The target is small ribosomal subunit protein eS24 from the TACK group of archaea, or possibly one domain of it. The site spans a sheet of mixed hydrophobic and charged side chains, nearby loops and positively charged helical surfaces.

Target sequence: MNILSMEKRENKLLNRVEVIARVGFPGGTPKRAEIREEISKRLGKPVDLVFIRKIITEYGKREALVTATVYNRKEDALKFEPAHIIKRNEKGKEESK

The binder is an antibody Fv, starting as: VH: EVQLVESGGGLVQPGGSLRLSCAASGFDSGFSWYSWVRQAPGKGLEWVASILTFDGITDYADSVKGRFTISADTSKNTAYLQMNSLRAEDTAVYYCARDSLFFELNMLWGQGTLVTVSS VL: DIQMTQSPSSLSASVGDRVTITCRASQDIGDDHAWYQQKPGKAPKLLIYSEDGLKSGVPSRFSGSGSGTDFTLTISSLQPEDFATYYCQQEMLLIWTFGQGTKVEIK

This is the structural model for those sequences.
């Protein structure tokens, strides 16, 4: 998979970067973990500071719109990121809670 | 909590125009997905238009293409629906819905604004 | 476009009954679906989102199931306040599509 475009905006109140990316893929929709790593690489941030929020596929294009939050510090992520989002990003198919 | 308030509805003649507003209160990062959904009296929900505010990409239901235009002003936390060439079948309650993309998944809905297109 | 077809269009049931409403998408939408409740004169209220999601504050008698093309909303024990119209929705594409609605009447 590859990132086709990326828009980002700093949120200084929450000490995070808010990302909207378009990603392209040759096969089926990429897994959350794959997208997470690709965004981590693009932004030069540790993967455990990157949180995928939404993945919206675009019919007929082999593309998805992805929203993510990226923190500077783990303690800010734990403070501000919803717990269920943290959990879904840590293990892929891990049981919630 | 974010609240959405629609305004701009009213009575208008066929062929007329109205502009609806959807004002959001509270925090907004400027990355939002606004949608307009309408409901004719006694009928179901019909999606009308959507806008992604970060790049301005829009899409419309076939029934309104070429007549309606959705837009947004992120500095005002407001989305708009410009409705031109109105017809009787456009009579409905118009709801605004918003997903702010970076807060907990909640598609928030306003209370609706009534548009009546009648001679 | 994706078509969403609900069944039935209306039903009558007694308090305590199990009620099942189905929704079929014209193509595979994965888990990108939602169920809404609407009472007369009110805006739609989200009940179920995605495969994970009973919305906070929604009674546990509501549950959703399915993926791909076939989705089901179940009310395990119907209550008087559940009189409403129920809509399924897809959000897989930028375009939203709603089912035509299912009106639930209490006998």
């Amino acid at each position: 998979m590859n990132i086709l475009s990326m828009e980002k905006r700093e949120n200084k109140l929450l000490n995070r970067v808010e990302v909207i990316a378009r990603v392209g893929f040759p096969g089926g929709t990429p897994k959350r973990a794959e997208i997470r790593e690709e965004i981590s690489k693009r932004l030069g941030k540790p993967v455990d500071l990157v949180f995928i929020r939404k993945i919206i596929t675009e019919y007929g294009k082999r593309e998805a719109l992805v929203t993510a939050t990226v923190y500077n510090r783990k303690e800010d992520a734990l403070k501000f990121e919803p717990a269920h989002i943290i959990k879904r990003n840590e293990k892929g198919k891990e049981e919630s809670k | 909590e974010v609240q959405l308030v629609e305004s701009g509805g009213g009575l208008v003649q066929p062929g007329g125009s109205l502009r609806l507003s959807c004002a959001a209160s509270g925090f907004d990062s400027g990355f939002s997905w606004y949608s307009w959904v309408r409901q004719a009296p006694g009928k179901g929900l019909e999606w009308v238009a959507s806008i992604l505010t970060f790049d301005g990409i829009t899409d419309y239901a076939d029934s309104v293409k070429g007549r309606f235009t959705i837009s947004a002003d992120t500095s005002k936390n407001t989305a708009y629906l410009q409705m031109n060439s109105l017809r009787a079948e456009d009579t409905a309650v118009y709801y605004c819905a918003r997903d702010s993309l970076f807060f907990e998944l909640n598609m928030l809905w306003g209370q609706g604004t009534l548009v009546t297109v009648s001679s | 476009d994706i078509q969403m077809t609900q069944s039935p269009s209306s039903l009558s049931a007694s308090v305590g009954d199990r009620v099942t409403i189905t929704c079929r998408a014209s193509q595979d939408i994965g888990d990108d679906h939602a169920w809404y409740q609407q009472k007369p004169g009110k805006a739609p209220k989200l009940l179920i989102y995605s495969e994970d999601g009973l919305k906070s504050g929604v009674p546990s008698r509501f549950s959703g199931s399915g993926s791909g093309t076939d989705f089901t909303l179940t009310i395990s024990s119907l209550q008087p306040e559940d009189f409403a119209t129920y809509y399924c929705q897809q959000e897989m594409l930028l375009i939203w599509t709603f089912g035509q609605g299912t009106k639930v009447e209490i006998k």

Numbering is sequential along each chain, and binder residues are marked VH or VL. Every structure here, like every gain, loss or tie, is computed rather than measured. Each mutant is compared with the parent sequence, the best design so far.

## Mutant 1

Problem: VH Glu104, in CDR-H3, hydrogen-bonds to target His84. Would adopting VH E104L improve the binder?

Solution: No, it is predicted to be a lateral change, and the parent sequence stays. Leucine makes no lasting contact, which suggests that the lost hydrogen bond contributes little.

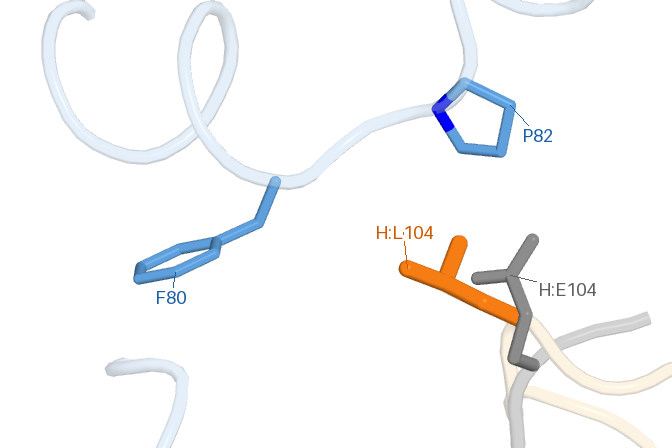
VH E104L near target Phe80 and Pro82, with the old binder overlaid on the new pose, the old side chain gray, the new orange and target residues blue. In every panel, a dashed line is a polar contact in that particular model; the text goes by what most predictions agree on, which may be fewer bonds.

## Mutant 2

Problem: VH Leu105 has no stable target contact. Should VH L105I raise or lower binding?

Solution: Neither; predicted binding is about the same, so the edit is dropped. Isoleucine reaches target His84, but this contact apparently adds little.

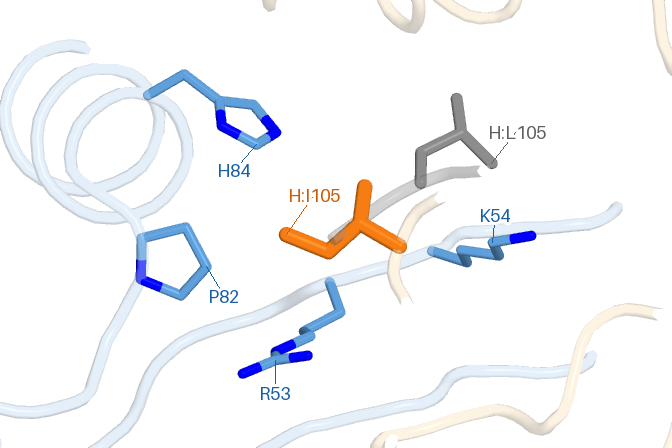
VH L105I with target Arg53, Lys54, Pro82 and His84.

## Mutant 3

Problem: VH Leu101, in CDR-H3, rests against target Lys54. Is VH L101Y beneficial, detrimental or neutral?

Solution: Neutral, as modelled, and leucine stays. Tyrosine covers target Lys54, Ile56 and Thr67 and forms a backbone hydrogen bond to Arg53. The contacts do not explain why this broader footprint brings no gain.

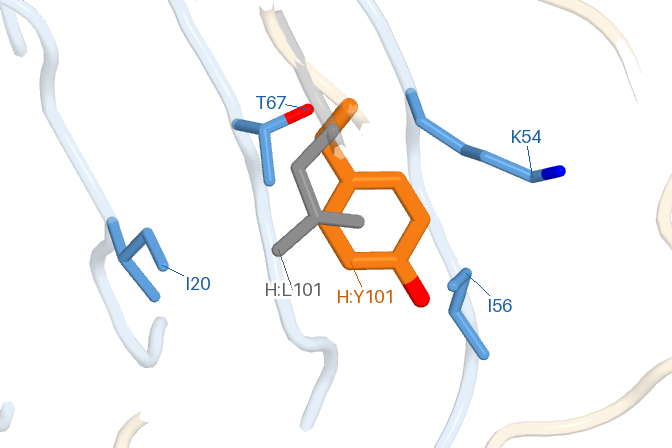
VH L101Y with target Ile20, Lys54, Ile56 and Thr67.

## Mutant 4

Problem: VH Trp33, in CDR-H1, lies against target Ile56. Evaluate VH W33N.

Solution: It is expected to match the parent sequence, which is retained. Asparagine loses the hydrophobic contact, while VL Asp31 gains a salt bridge to target Arg88 that may compensate.

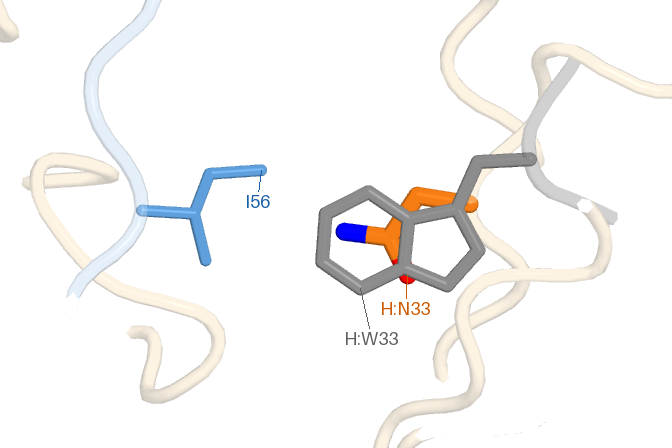
VH W33N beside target Ile56.

## Mutant 5

Problem: VH Phe31, in CDR-H1, packs against target Arg9 and Ile20. Would switching to VH F31L be an improvement?

Solution: No, the prediction is a sideways step, and the edit is set aside. Leucine keeps both contacts, so it seems an adequate substitute for the phenyl ring. Elsewhere, VL Ile95 meets target Tyr59.

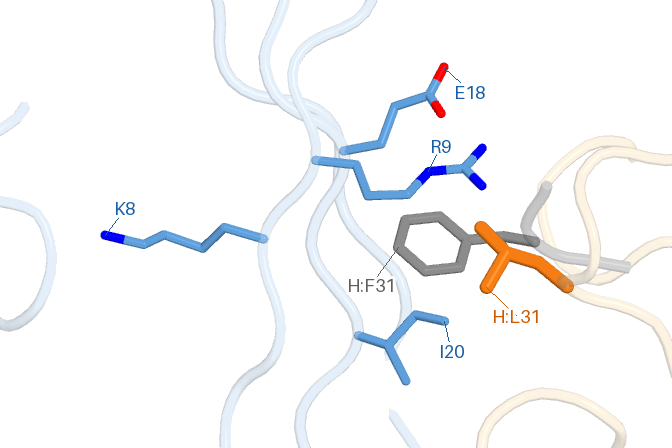
VH F31L with target Lys8, Arg9, Glu18 and Ile20.

## Mutant 6

Problem: VH Asp99, in CDR-H3, forms a salt bridge with target Lys54. Would VH D99T be expected to strengthen or weaken binding?

Solution: Neither, by the computed result, so aspartate remains. Threonine loses contact, and VL Asp31 pairs with target Arg88. One salt bridge may offset the other.

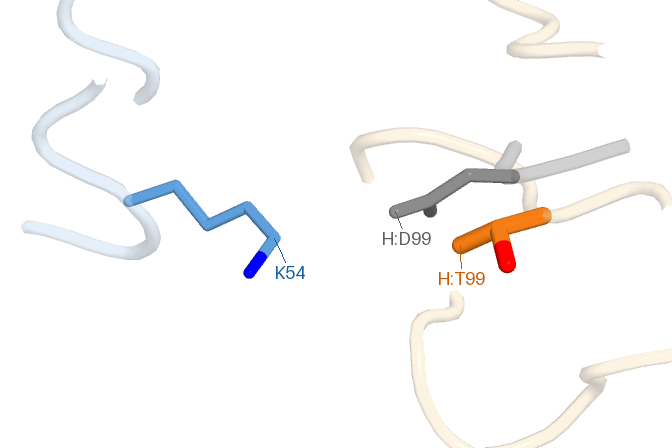
VH D99T beside target Lys54.

## Mutant 7

Problem: VL Leu93, in CDR-L3, grazes target Thr57 and Tyr59. Choose a label for VL L93R: beneficial, detrimental or neutral.

Solution: The predicted label is neutral, and the parent sequence stands. Arginine only brushes target Thr57, and its charge apparently finds no partner.

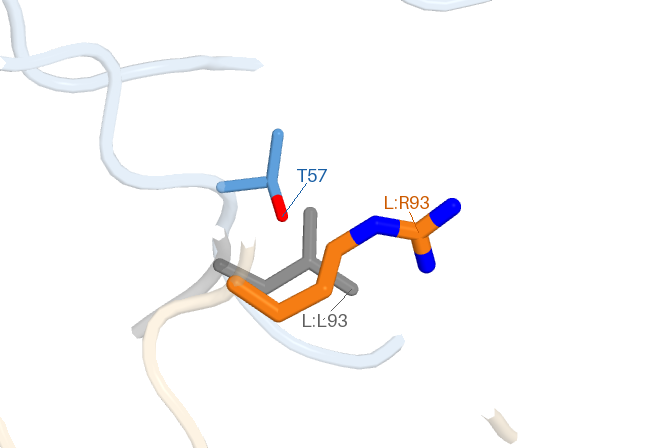
VL L93R near target Thr57, with the old binder overlaid on the new pose.

## Mutant 8

Problem: VH Phe31 contacts target Arg9 and Ile20, while VL Met92, in CDR-L3, skims target Ile56 and Thr57. Evaluate VH F31W together with VL M92H.

Solution: The pair is predicted to far outperform the parent sequence, and both edits carry forward. VH Trp31 adds target Glu7 to the old contacts, and VL His92 forms a backbone-to-backbone hydrogen bond with target Thr57. VL Asp31 gains packing and a salt bridge with target Arg88, VL Glu51 pairs with target Lys91, and VH Phe102 leaves target Ile20.

The larger indole may cover the sheet better, and histidine may help its loop settle against the strand. Neither edit can be credited alone.

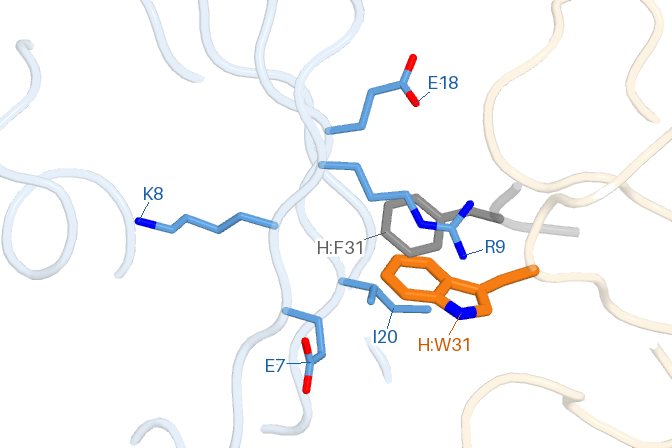
VH F31W with target Glu7, Arg9, Glu18 and Ile20.

## Mutant 9

Problem: VL Tyr49, in the framework, leans on target His84. Would taking up VL Y49A improve the design?

Solution: No, the two are modelled as about equal, and tyrosine stays. Alanine makes no persistent contact, and VH Trp33 loses target Lys54. VH Leu105 now touches target His84, perhaps standing in for the missing ring.

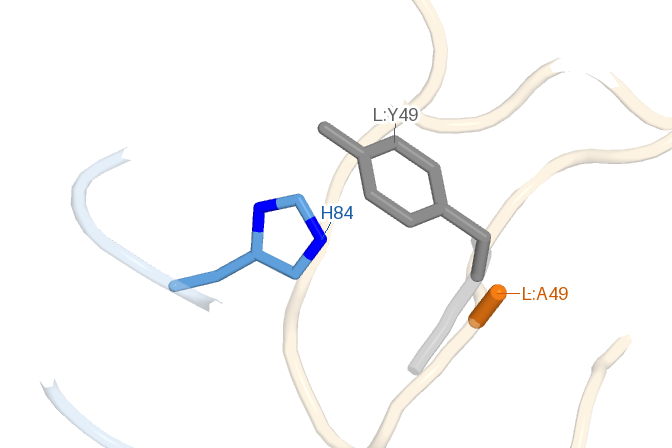
VL Y49A beside target His84.

## Mutant 10

Problem: VH Phe102, in CDR-H3, packs against target Glu18, Val19 and Thr67, with a backbone hydrogen bond to Arg53. Should VH F102I raise or lower binding?

Solution: It is predicted to raise it, and the edit joins the parent sequence. Isoleucine keeps the target Glu18 contact and Arg53 bond, while VH Trp31 gains target Glu18 and Val19. The smaller side chain plausibly gives the tryptophan room to settle.

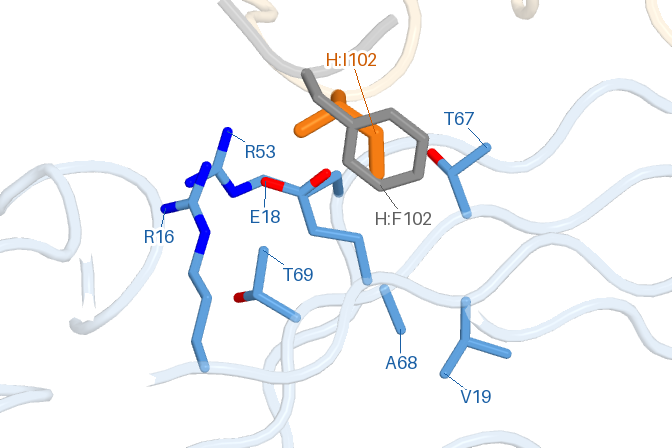
VH F102I with target Glu18, Val19, Arg53 and Thr67.

## Mutant 11

Problem: VH Trp31 covers target Arg9, Glu18, Val19 and Ile20, while VH Glu104 lightly touches target Arg53 and His84. Is VH W31F with VH E104R beneficial, detrimental or neutral?

Solution: Strongly detrimental in the prediction, so neither is kept. VH Phe31 holds only target Ile20, and VH Arg104 has no stable partner, although VH Leu105 gains target Ile85. Lost sheet coverage is a likely cause, but an added positive charge near basic target residues could also contribute.

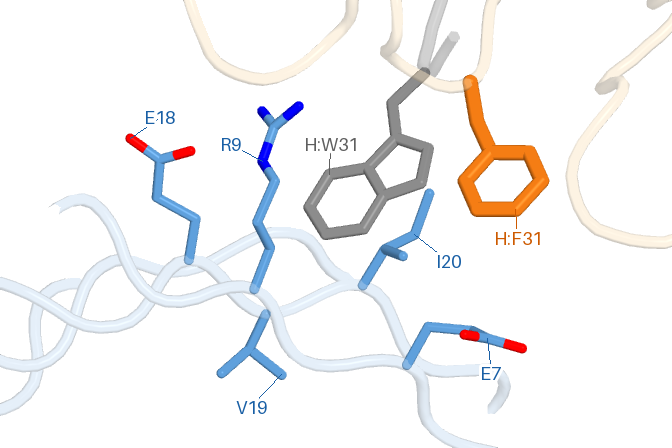
VH W31F with target Glu7, Arg9, Glu18, Val19 and Ile20.

## Mutant 12

Problem: VL Gly53, in CDR-L2, makes no sustained target contact. How does VL G53V compare with the parent sequence?

Solution: It is expected to outperform it, and is carried forward. Valine packs against target His84, while VL Asp52 loses a salt bridge to target Lys87. Adding a nonpolar side chain beside this helix seems to outweigh that loss.

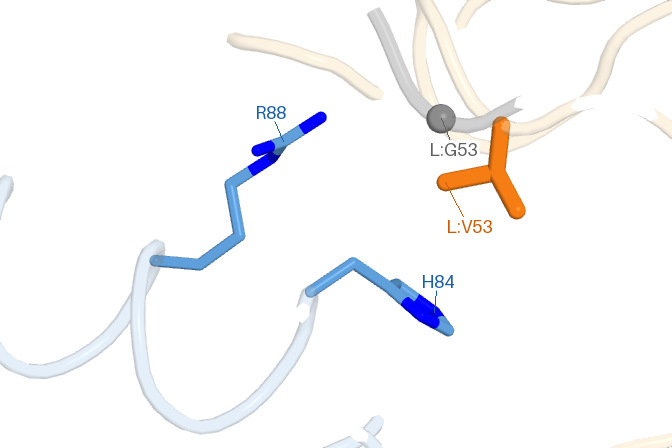
VL G53V with target His84 and Arg88.

## Mutant 13

Problem: VH Leu52, in CDR-H2, touches target Leu65. VH Ile102 contacts target Glu18 and Ala68, with a backbone hydrogen bond to Arg53. Would VH L52N plus VH I102L improve the binder?

Solution: No, a large setback is predicted, and both are discarded. VH Asn52 still meets target Leu65, and VH Leu102 keeps target Glu18 and Arg53 but loses Ala68. VH Leu101 shifts from target Thr67 to Ile20 and Leu65, and VH Ser100 gains a backbone hydrogen bond to target Lys54. VH Trp33 and VH Glu104 lose target Lys54 and Pro82, respectively.

A polar amide may suit the hydrophobic patch poorly, or leucine's different branching may disturb CDR-H3. This mutant cannot separate the two.

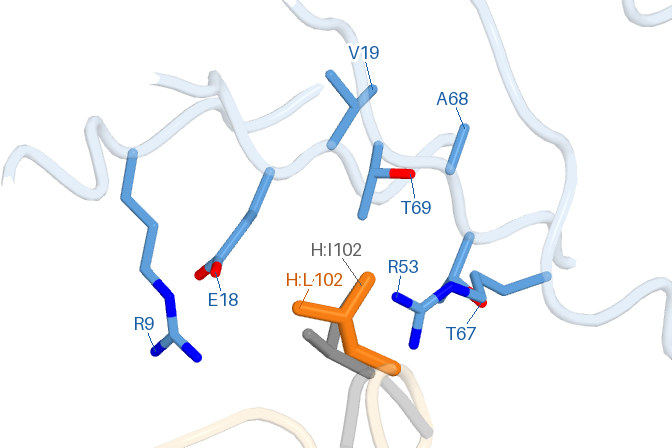
VH I102L with target Glu18, Arg53, Thr67 and Ala68.

## Mutant 14

Problem: VL Val53 sits against target His84. Would VL V53I be expected to raise or lower binding?

Solution: Neither; modelled binding is essentially unchanged, and valine stays. Isoleucine keeps the contact, while VL Asp31 loses its salt bridge to target Arg32. Valine probably already supplies the useful packing.

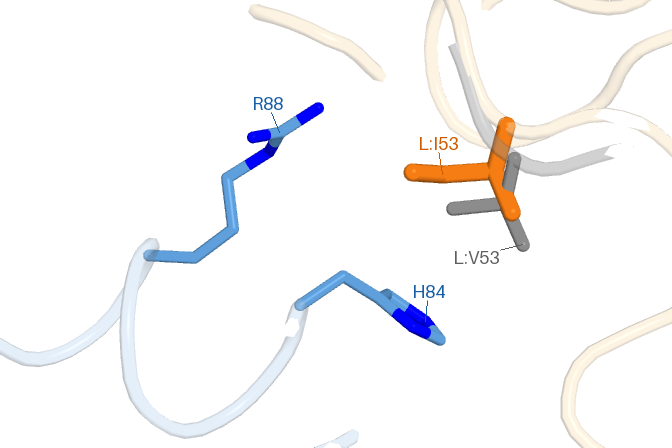
VL V53I with target His84 and Arg88.

## Mutant 15

Problem: VL Asp31, in CDR-L1, forms salt bridges with target Arg32 and Arg88 and packs against the latter. Label VL D31E beneficial, detrimental or neutral.

Solution: Neutral by prediction, so aspartate is retained. The longer glutamate keeps the packing and the bridge to target Arg32 but loses the one to Arg88, suggesting that this bridge is dispensable.

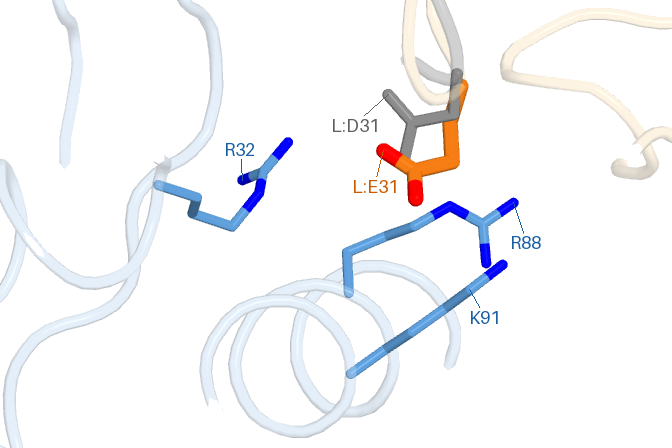
VL D31E with target Arg32, Arg88 and Lys91.

## What the target wants

The best design carries VH F31W, VH F102I, VL G53V and VL M92H. It is predicted to be far better than the start, with a confidently modelled interface.

Final sequence: VH: EVQLVESGGGLVQPGGSLRLSCAASGFDSGWSWYSWVRQAPGKGLEWVASILTFDGITDYADSVKGRFTISADTSKNTAYLQMNSLRAEDTAVYYCARDSLIFELNMLWGQGTLVTVSS VL: DIQMTQSPSSLSASVGDRVTITCRASQDIGDDHAWYQQKPGKAPKLLIYSEDVLKSGVPSRFSGSGSGTDFTLTISSLQPEDFATYYCQQEHLLIWTFGQGTKVEIK

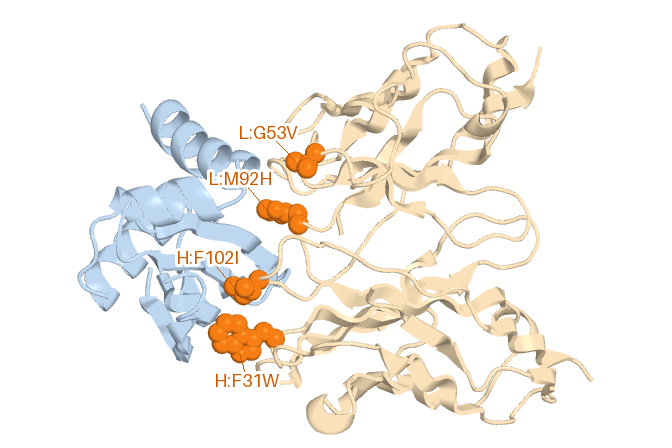
The final complex, with the target pale blue, the binder pale orange and side chains that differ from the start as orange spheres.

On the sheet, the predictions favor a broad aromatic, VH Trp31, spanning target Glu7, Arg9 and Glu18 through Ile20, alongside the compact, beta-branched VH Ile102. Hydrophobic VH Leu52 and VH Phe54 cover target Leu65. VL His92 and VL Leu94 pair their backbones with target Thr57, though the histidine's separate contribution is unknown.

On the helical side, they favor a branched nonpolar residue, valine or isoleucine, at VL position 53 against target His84. Acidic binder residues complement target Arg22, Arg32, Lys54 and Arg88, although some individual salt bridges appear expendable.

The predictions argue against combining a smaller ring at VH 31 with arginine at VH 104, or asparagine at VH 52 with leucine at VH 102. They also caution against adding bulk merely to gain contacts: tyrosine brings no benefit at VH 101, and at VH 102 isoleucine is favored over the larger phenylalanine.